Researcher: The target is a SWIM-type domain-containing protein from a Candidatus Aenigmatarchaeota archaeon.

Target sequence: MLREINLKYNSRIMEKLSVEIVQKGKLLVELGKVSKDLDTEKRVYFSVEGEEEEHSVIFEKGNKEWKCDCKYNSLHNRLCSHIYACMLKEKLI

Starting nanobody, numbered sequentially: DVQLVESGGGLVQAGGSLRVSCAASGRLSRYRLMGWFRQAPGKEREFVAAIRSYGGSTYYADSVKGRFTISRDSAKNTVYLQMNSLKPEDTAVYYCAANQKQLRFYLDEEEVYNYWGQGTQVTVSS

Modelled complex:
């Protein structure tokens, strides 16, 4: 289910990703900075350890939307490296 | 093992104040998110307040903003809820809740908390 949902988002989102977001996201996974905290009927919760602080990432199962509390995502509605890392860890991309 | 024990409940007159406490087993820093919920008779349990360990950010239900203050004392492994200007509708069993992870979304939902206390009764008389 998550893989199918992210295929939909991936085709459009991948066209707009910067090299920096991809590189940072891959590094976060390699360094073990991504944790899945909760997986409920409504959503999946992740923690991602950033350079200065830990960030929360969620996936809303109902509307298939990813959100992160970092400024890049919360202020600009863009896929951040934290979300990218969660997608990678879940093998959705 | 995590244990949360509430105390400080009791009977208080409307307009009065009361402080409830939640003692946590282990070091308080292990519980990066802590909060209070309450349940009045015949009603669903509802969110009251939450506090995160890093940054000390606090969050309140609209019904208690300006009247209640959540705080923590790491030296005592204790989280407090100071309740001022109490109303009869504040009568409820107050539950302490926690998570060892520092979550930032949906802090008013019970699913976010994986440790719970047994509750302490607060009764506000007219």

Modeller: All structures and binding effects here are computed predictions, not experimental measurements.

Researcher: In the nanobody's CDR3, Glu109 forms a salt bridge with target Arg43. What does Glu109Lys do?

Modeller: Predicted binding is essentially unchanged, so the starting design remains the baseline. Lysine finds no lasting contact, which suggests the bridge is dispensable.

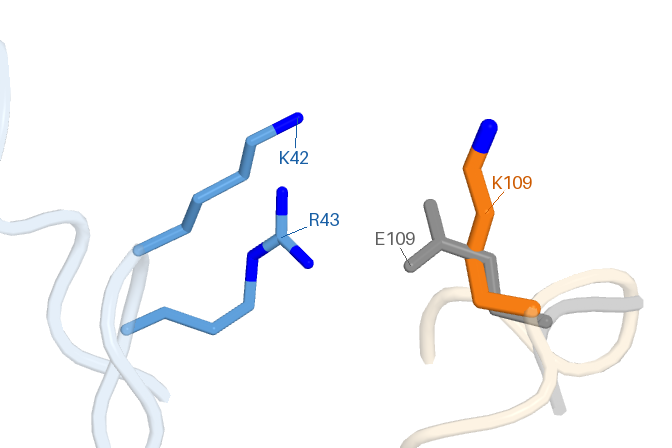
Glu109Lys near target Lys42 and Arg43, with the old side chain gray, the new one orange and target residues blue. Each close-up shows one of several predicted models, with close polar atoms joined by dashes; the text counts only contacts that most of the models share.

Researcher: Gln102, also in CDR3, makes a backbone hydrogen bond to target Ser56. What about Gln102Gly?

Modeller: The predicted effect is positive, and this becomes the baseline. Glycine only grazes Ser56, so contacts don't explain the gain. A smaller residue may let the loop settle against the target's strand.

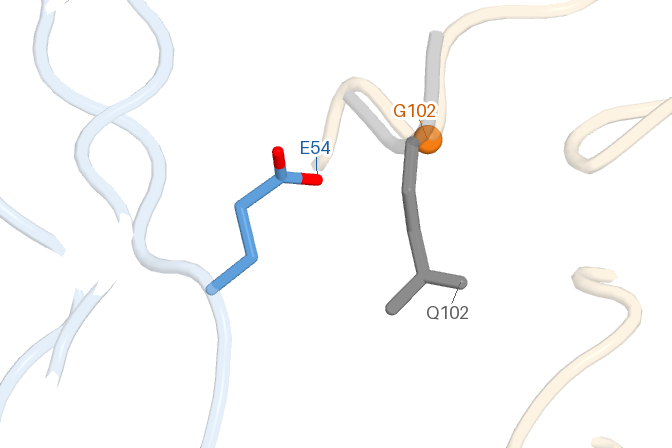
Gln102Gly beside target Glu54.

Researcher: CDR3's Phe105 rests against target Ser56, Ile58, Lys67, Cys68 and Asp69. How does Phe105Pro fare?

Modeller: It scores far below the baseline and is dropped. No reliable binding arrangement emerges. Proline removes a broad aromatic surface and constrains the backbone, and either could be responsible.

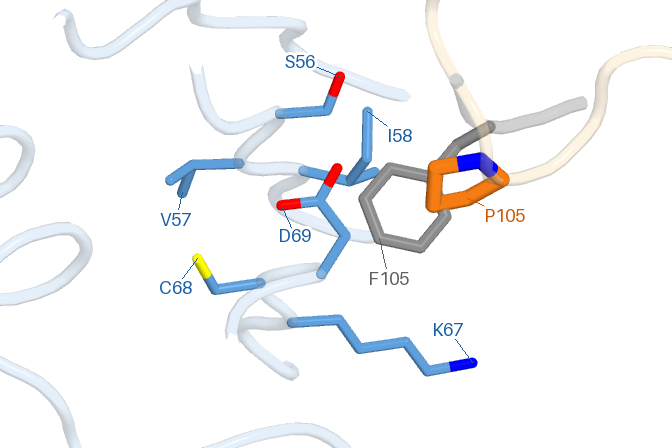
Phe105Pro with target Ser56, Val57, Ile58 and Lys67 to Asp69.

Researcher: In CDR1, Arg32 pairs with target Glu54. And Arg32His?

Modeller: It is predicted to be harmless but brings no gain, so arginine stays. The shorter, mostly neutral histidine has no persistent contact, so this salt bridge also seems optional.

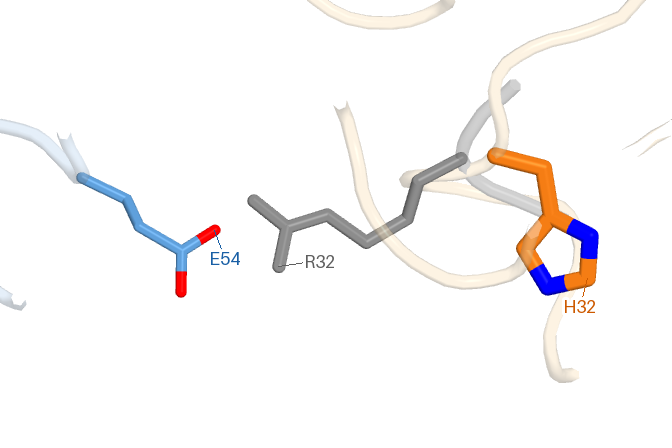
Arg32His near target Glu54.

Researcher: Val112 in CDR3 sits against target Tyr45. What happens with Val112Met?

Modeller: Predicted binding is sharply reduced, and valine stays. The complex cannot be modelled with confidence. Perhaps compact, branched valine fits a space that longer methionine cannot.

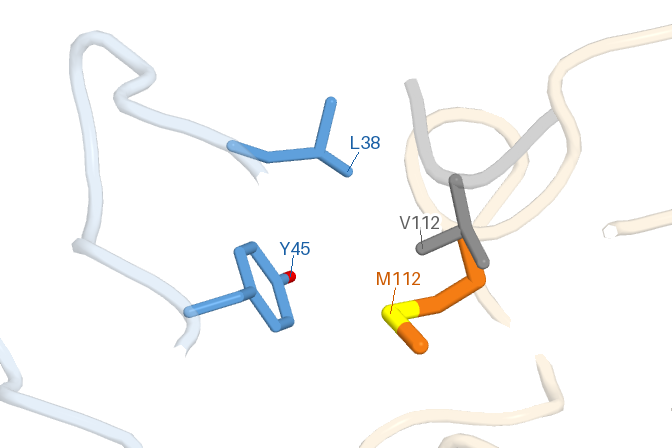
Val112Met with target Leu38 and Tyr45.

Researcher: Take Arg32Lys, Lys101Arg and Arg104Tyr together. Arg32 pairs with target Glu54, and CDR3's Lys101 with target Asp37. Arg104, in the same loop, bridges to target Glu53 and Asp69, with hydrogen bonds involving the backbone at Glu54 and Ser56.

Modeller: The calculation favors the combination, and all three enter the baseline. Lys32 keeps its bridge. Arg101 pairs with both Asp37 and Glu54, hydrogen-bonds to target Ser35 and touches target Ser47. Tyr104 gives up the salt bridges but keeps the Ser56 bond and lies against Asp69, while nanobody Gly102 gains a backbone bond to Glu54. Arginine's broad charged tip plausibly suits two neighboring acids, but no single substitution can be credited.

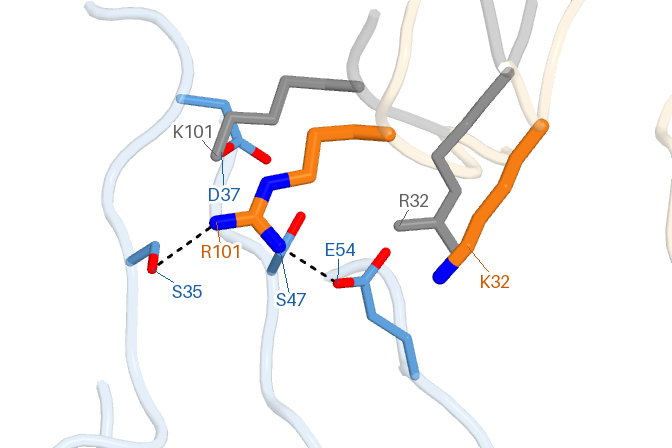
Lys101Arg and Arg32Lys with target Ser35, Asp37, Ser47 and Glu54.

Researcher: What of Arg101Thr, Gly102Ser and Tyr106Arg? Arg101 and Gly102 make the contacts you just described, and CDR3's Tyr106 lies against target Arg43, Ile58 and Glu60, hydrogen-bonding to the last.

Modeller: The predicted effect is strongly negative, and none is kept. There is no dependable structure to interpret. Losing arginine's network and an aromatic contact together may be too much, though the three effects cannot be separated.

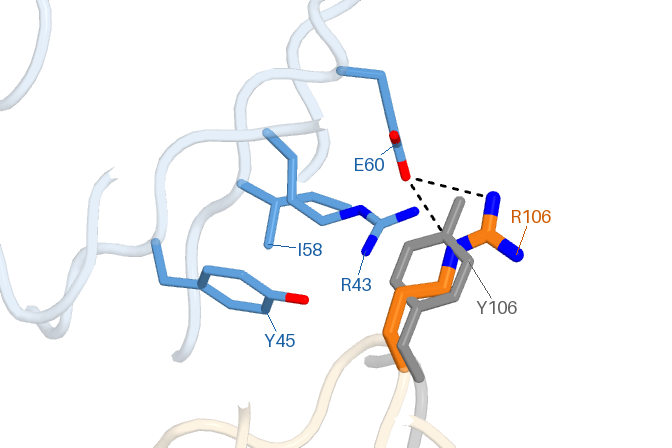
Tyr106Arg with target Arg43, Tyr45, Ile58 and Glu60.

Researcher: And Arg101Gln with Tyr104Met? Arg101 spans target Asp37 and Glu54, while Tyr104 contacts target Ser56 and Asp69.

Modeller: The pair is heavily disfavored by the calculation, so the baseline stands. Met104 preserves tyrosine's contacts, but Gln101 merely touches Asp37, and Gly102 loses its Glu54 bond. Nanobody Leu103 and Glu111 gain contacts with target Asp37 and Thr40. The missing charge is a plausible cause, although methionine may contribute.

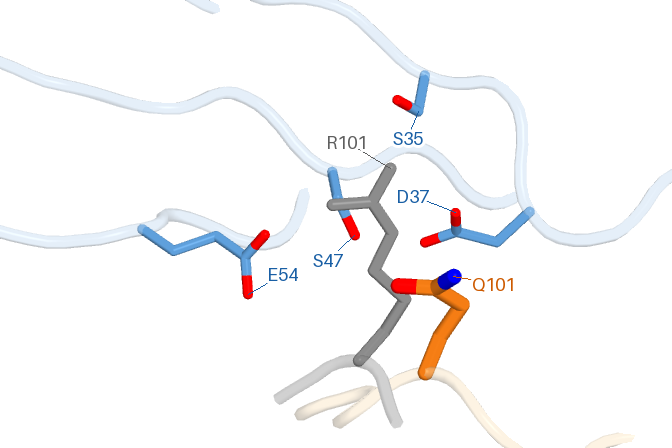
Arg101Gln with target Ser35, Asp37, Ser47 and Glu54.

Researcher: Asp108 in CDR3 has no lasting contact with the target. What does Asp108Asn do?

Modeller: It is predicted to be very harmful and is discarded. Asparagine makes no contact either, but nanobody Arg101 loses its links to target Ser35 and Ser47 and its Asp37 salt bridge. It bonds to that residue's backbone instead, and Leu103 also meets Asp37. Asp108 may help hold the loop's shape.

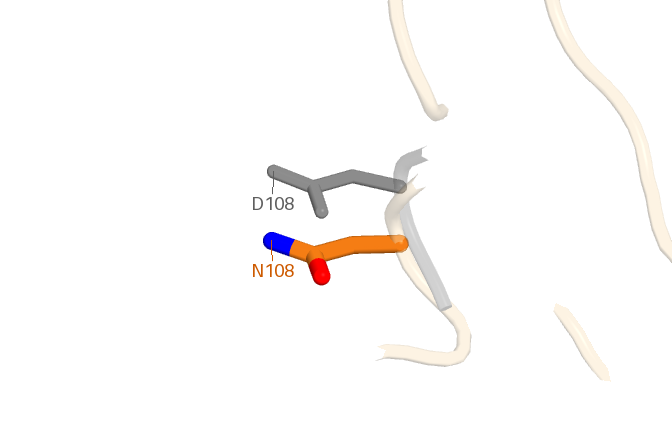
Asp108Asn, with no target residue close enough to draw.

Researcher: Gln100 in CDR3 likewise has no stable target contact. How about Gln100Lys?

Modeller: Predicted binding is improved, making this the baseline. Lysine does not engage the target directly, though nanobody Leu103 now rests on target Asp37. A loop adjustment or longer-range attraction to the target's acids could be involved, but the contacts leave that open.

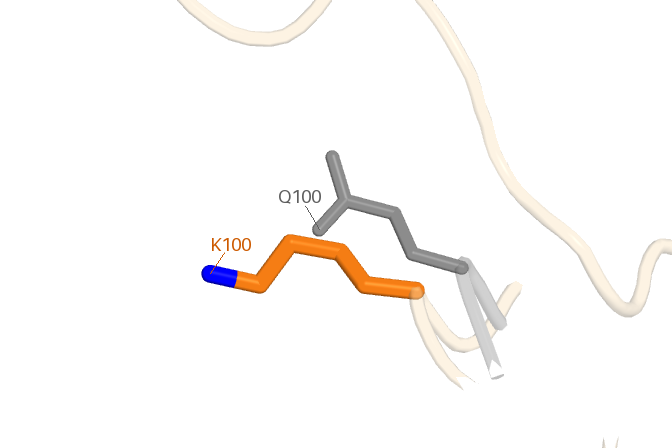
Gln100Lys, with no target residue within drawing range.

Researcher: The nanobody's Tyr54, in CDR2, leans on target Glu53. And Tyr54His?

Modeller: That scores below the baseline, so tyrosine stays. Histidine keeps the contact and even adds a hydrogen bond to Glu53, so the contacts don't account for the loss. The larger ring may simply fit better.

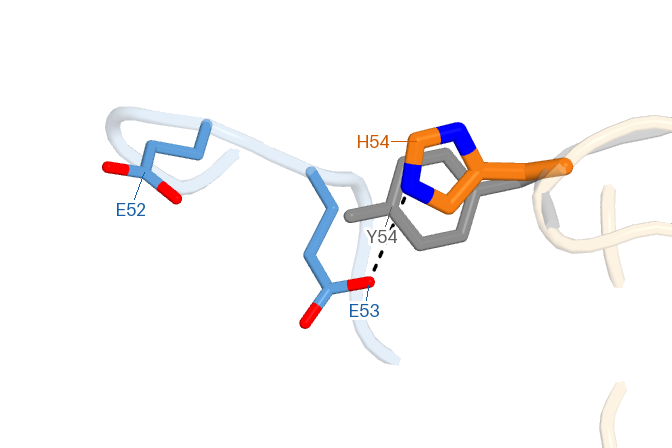
Tyr54His beside target Glu52 and Glu53.

Researcher: What about Tyr106Arg alone, replacing the ring that touches target Arg43, Ile58 and Glu60?

Modeller: The predicted effect is negative, and it is not kept. Arginine bridges to Glu60 and touches target Tyr45, but leaves Ile58 and puts its charge close to Arg43. Nanobody Glu109 loses its Arg43 bridge, and Tyr54 its Glu53 contact. Tyrosine probably suits this mixed patch because it can bond to the acid without repelling the base.

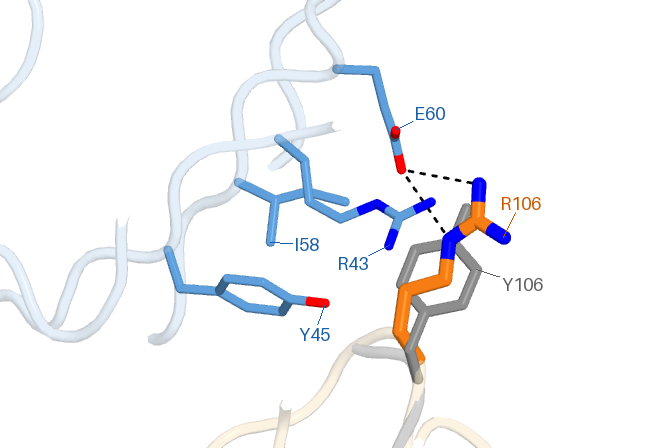
Tyr106Arg among target Arg43, Tyr45, Ile58 and Glu60.

Researcher: Consider Arg101Asn with Glu111Gln. Arg101 holds target Asp37 and Glu54, while CDR3's Glu111 pairs with target Arg43 and hydrogen-bonds to target Tyr45.

Modeller: Together they are predicted to be harmful, and neither is adopted. Asn101 hydrogen-bonds to Asp37, Gln111 touches only target Thr40, and Gly102 loses its Glu54 bond, although nanobody Phe105 gains a backbone bond to Tyr45. Neutral amides seem to be poor replacements for these salt bridges, but each one's share is unknown.

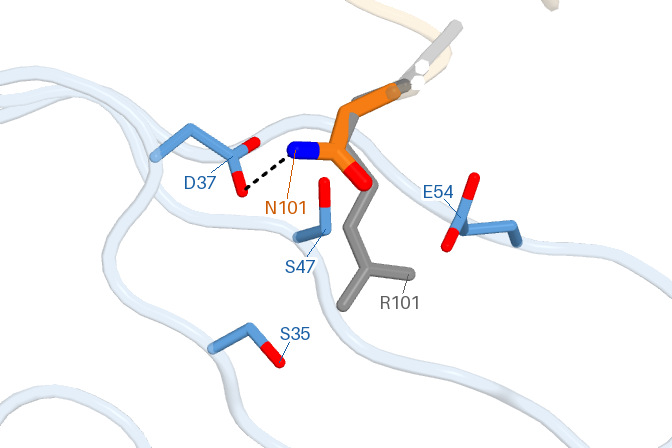
Arg101Asn with target Ser35, Asp37, Ser47 and Glu54.

Researcher: How do Gly102Ala and Glu109Lys fare together? Gly102 bonds through its backbone to target Glu54, and Glu109 pairs with target Arg43.

Modeller: This design scores above the baseline and replaces it. Ala102 rests on Glu54 and makes backbone bonds to both it and target Ser56, while Lys109 only brushes Arg43. Nanobody Arg101 adds a hydrogen bond to target Ser47, Tyr104 shifts from target Asp69 toward Ser56, and Glu111 reaches target Leu38. Alanine may steady the loop while adding little bulk. Glu109Lys alone was neutral in the starting design, which hints at alanine without isolating it.

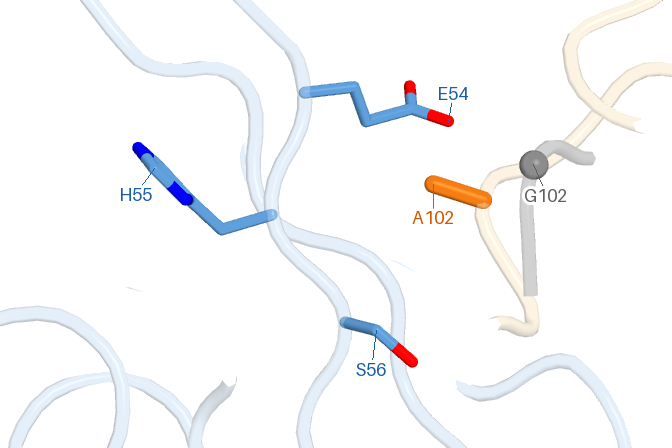
Gly102Ala along target Glu54, His55 and Ser56.

Researcher: With Lys109 only brushing target Arg43, what does Lys109Tyr do?

Modeller: Predicted binding is about the same, so lysine stays. Tyrosine makes equally little contact. This position appears to tolerate acidic, basic and aromatic side chains.

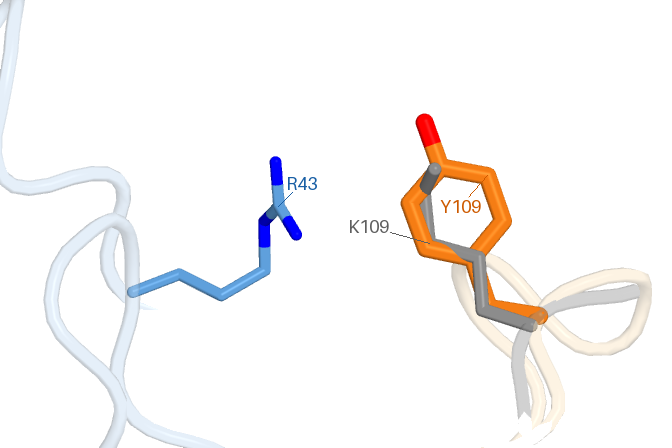
Lys109Tyr near target Arg43.

Researcher: Glu111 touches target Leu38, hydrogen-bonds to Tyr45 and pairs with Arg43. What about Glu111Lys?

Modeller: The calculation disfavors it, and glutamate stays. Lysine just grazes Leu38, losing the other contacts. Nanobody Ala102 also loses its Ser56 bond and Arg101 its Ser47 bond, despite small gains at Tyr104 and Phe105. An acid likely fits here because it complements Arg43 and accepts a hydrogen bond from Tyr45.

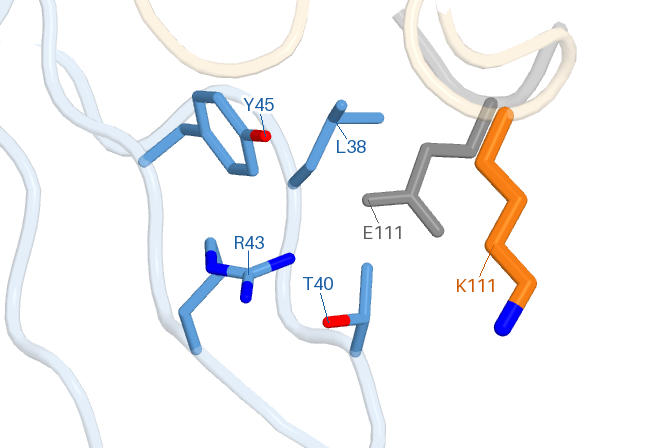
Glu111Lys with target Leu38, Thr40, Arg43 and Tyr45.

Researcher: Arg101 now bonds to target Ser35 and Ser47, rests on Asp37 and pairs with Glu54. What happens with Arg101Glu?

Modeller: Predicted binding is greatly reduced, and arginine stays. Glutamate brings negative charge close to Asp37 and Glu54, and nanobody Ala102 and Tyr54 lose their contacts with target Glu54 and Glu53, respectively. Repulsion is the likely cause, consistent with the losses in every design that puts a neutral residue here.

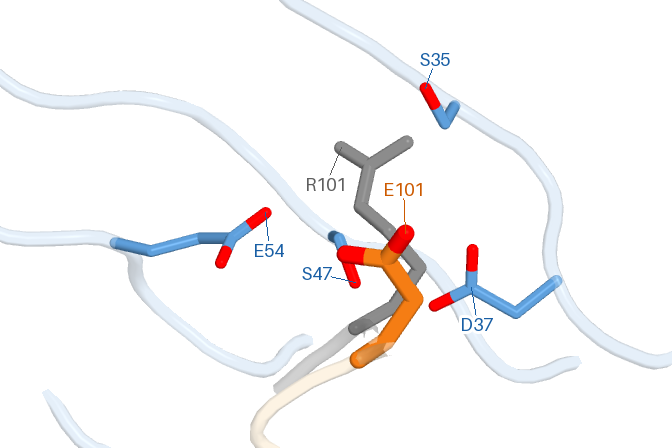
Arg101Glu with target Ser35, Asp37, Ser47 and Glu54.

Researcher: Which design is best overall?

Modeller: The one carrying Arg32Lys, Gln100Lys, Lys101Arg, Gln102Ala, Arg104Tyr and Glu109Lys. It scores far above the start, with a confidently predicted interface.

Final sequence: DVQLVESGGGLVQAGGSLRVSCAASGRLSRYKLMGWFRQAPGKEREFVAAIRSYGGSTYYADSVKGRFTISRDSAKNTVYLQMNSLKPEDTAVYYCAANKRALYFYLDKEEVYNYWGQGTQVTVSS

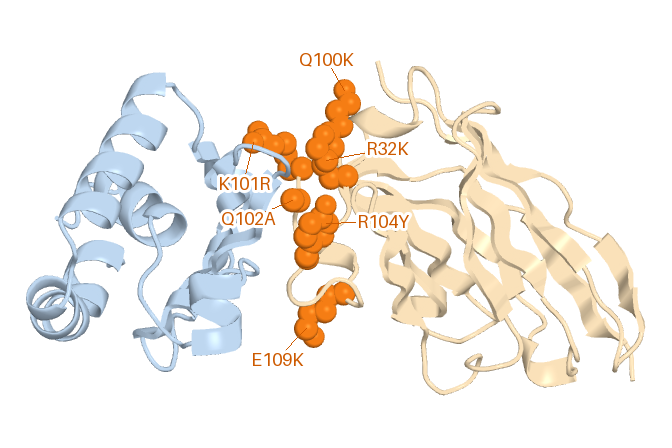
The final complex, with the target pale blue, the nanobody pale orange and side chains that differ from the start as orange spheres.

Researcher: What does this target want from a binder?

Modeller: The predictions favor a CDR3 laid against the target's strands. It needs a positive residue at 101, with arginine in the best design, facing target Asp37 and Glu54. A small residue at 102 accompanies backbone bonds from 102 and 104 to the target's Glu54 to Ser56 stretch. Aromatic Phe105 and Tyr106 cover the patch around target Ile58, Glu111 complements target Arg43 and Tyr45, and compact Val112 sits against that tyrosine. In CDR2, tyrosine is preferred to histidine at 54.

Nanobody Asp108 and Lys100 are favored despite making no direct contact, whereas positions 32 and 109 look tolerant. The calculations argue against an acid at 101, proline at 105, methionine at 112, and positive charge at 106 or 111, close to target Arg43.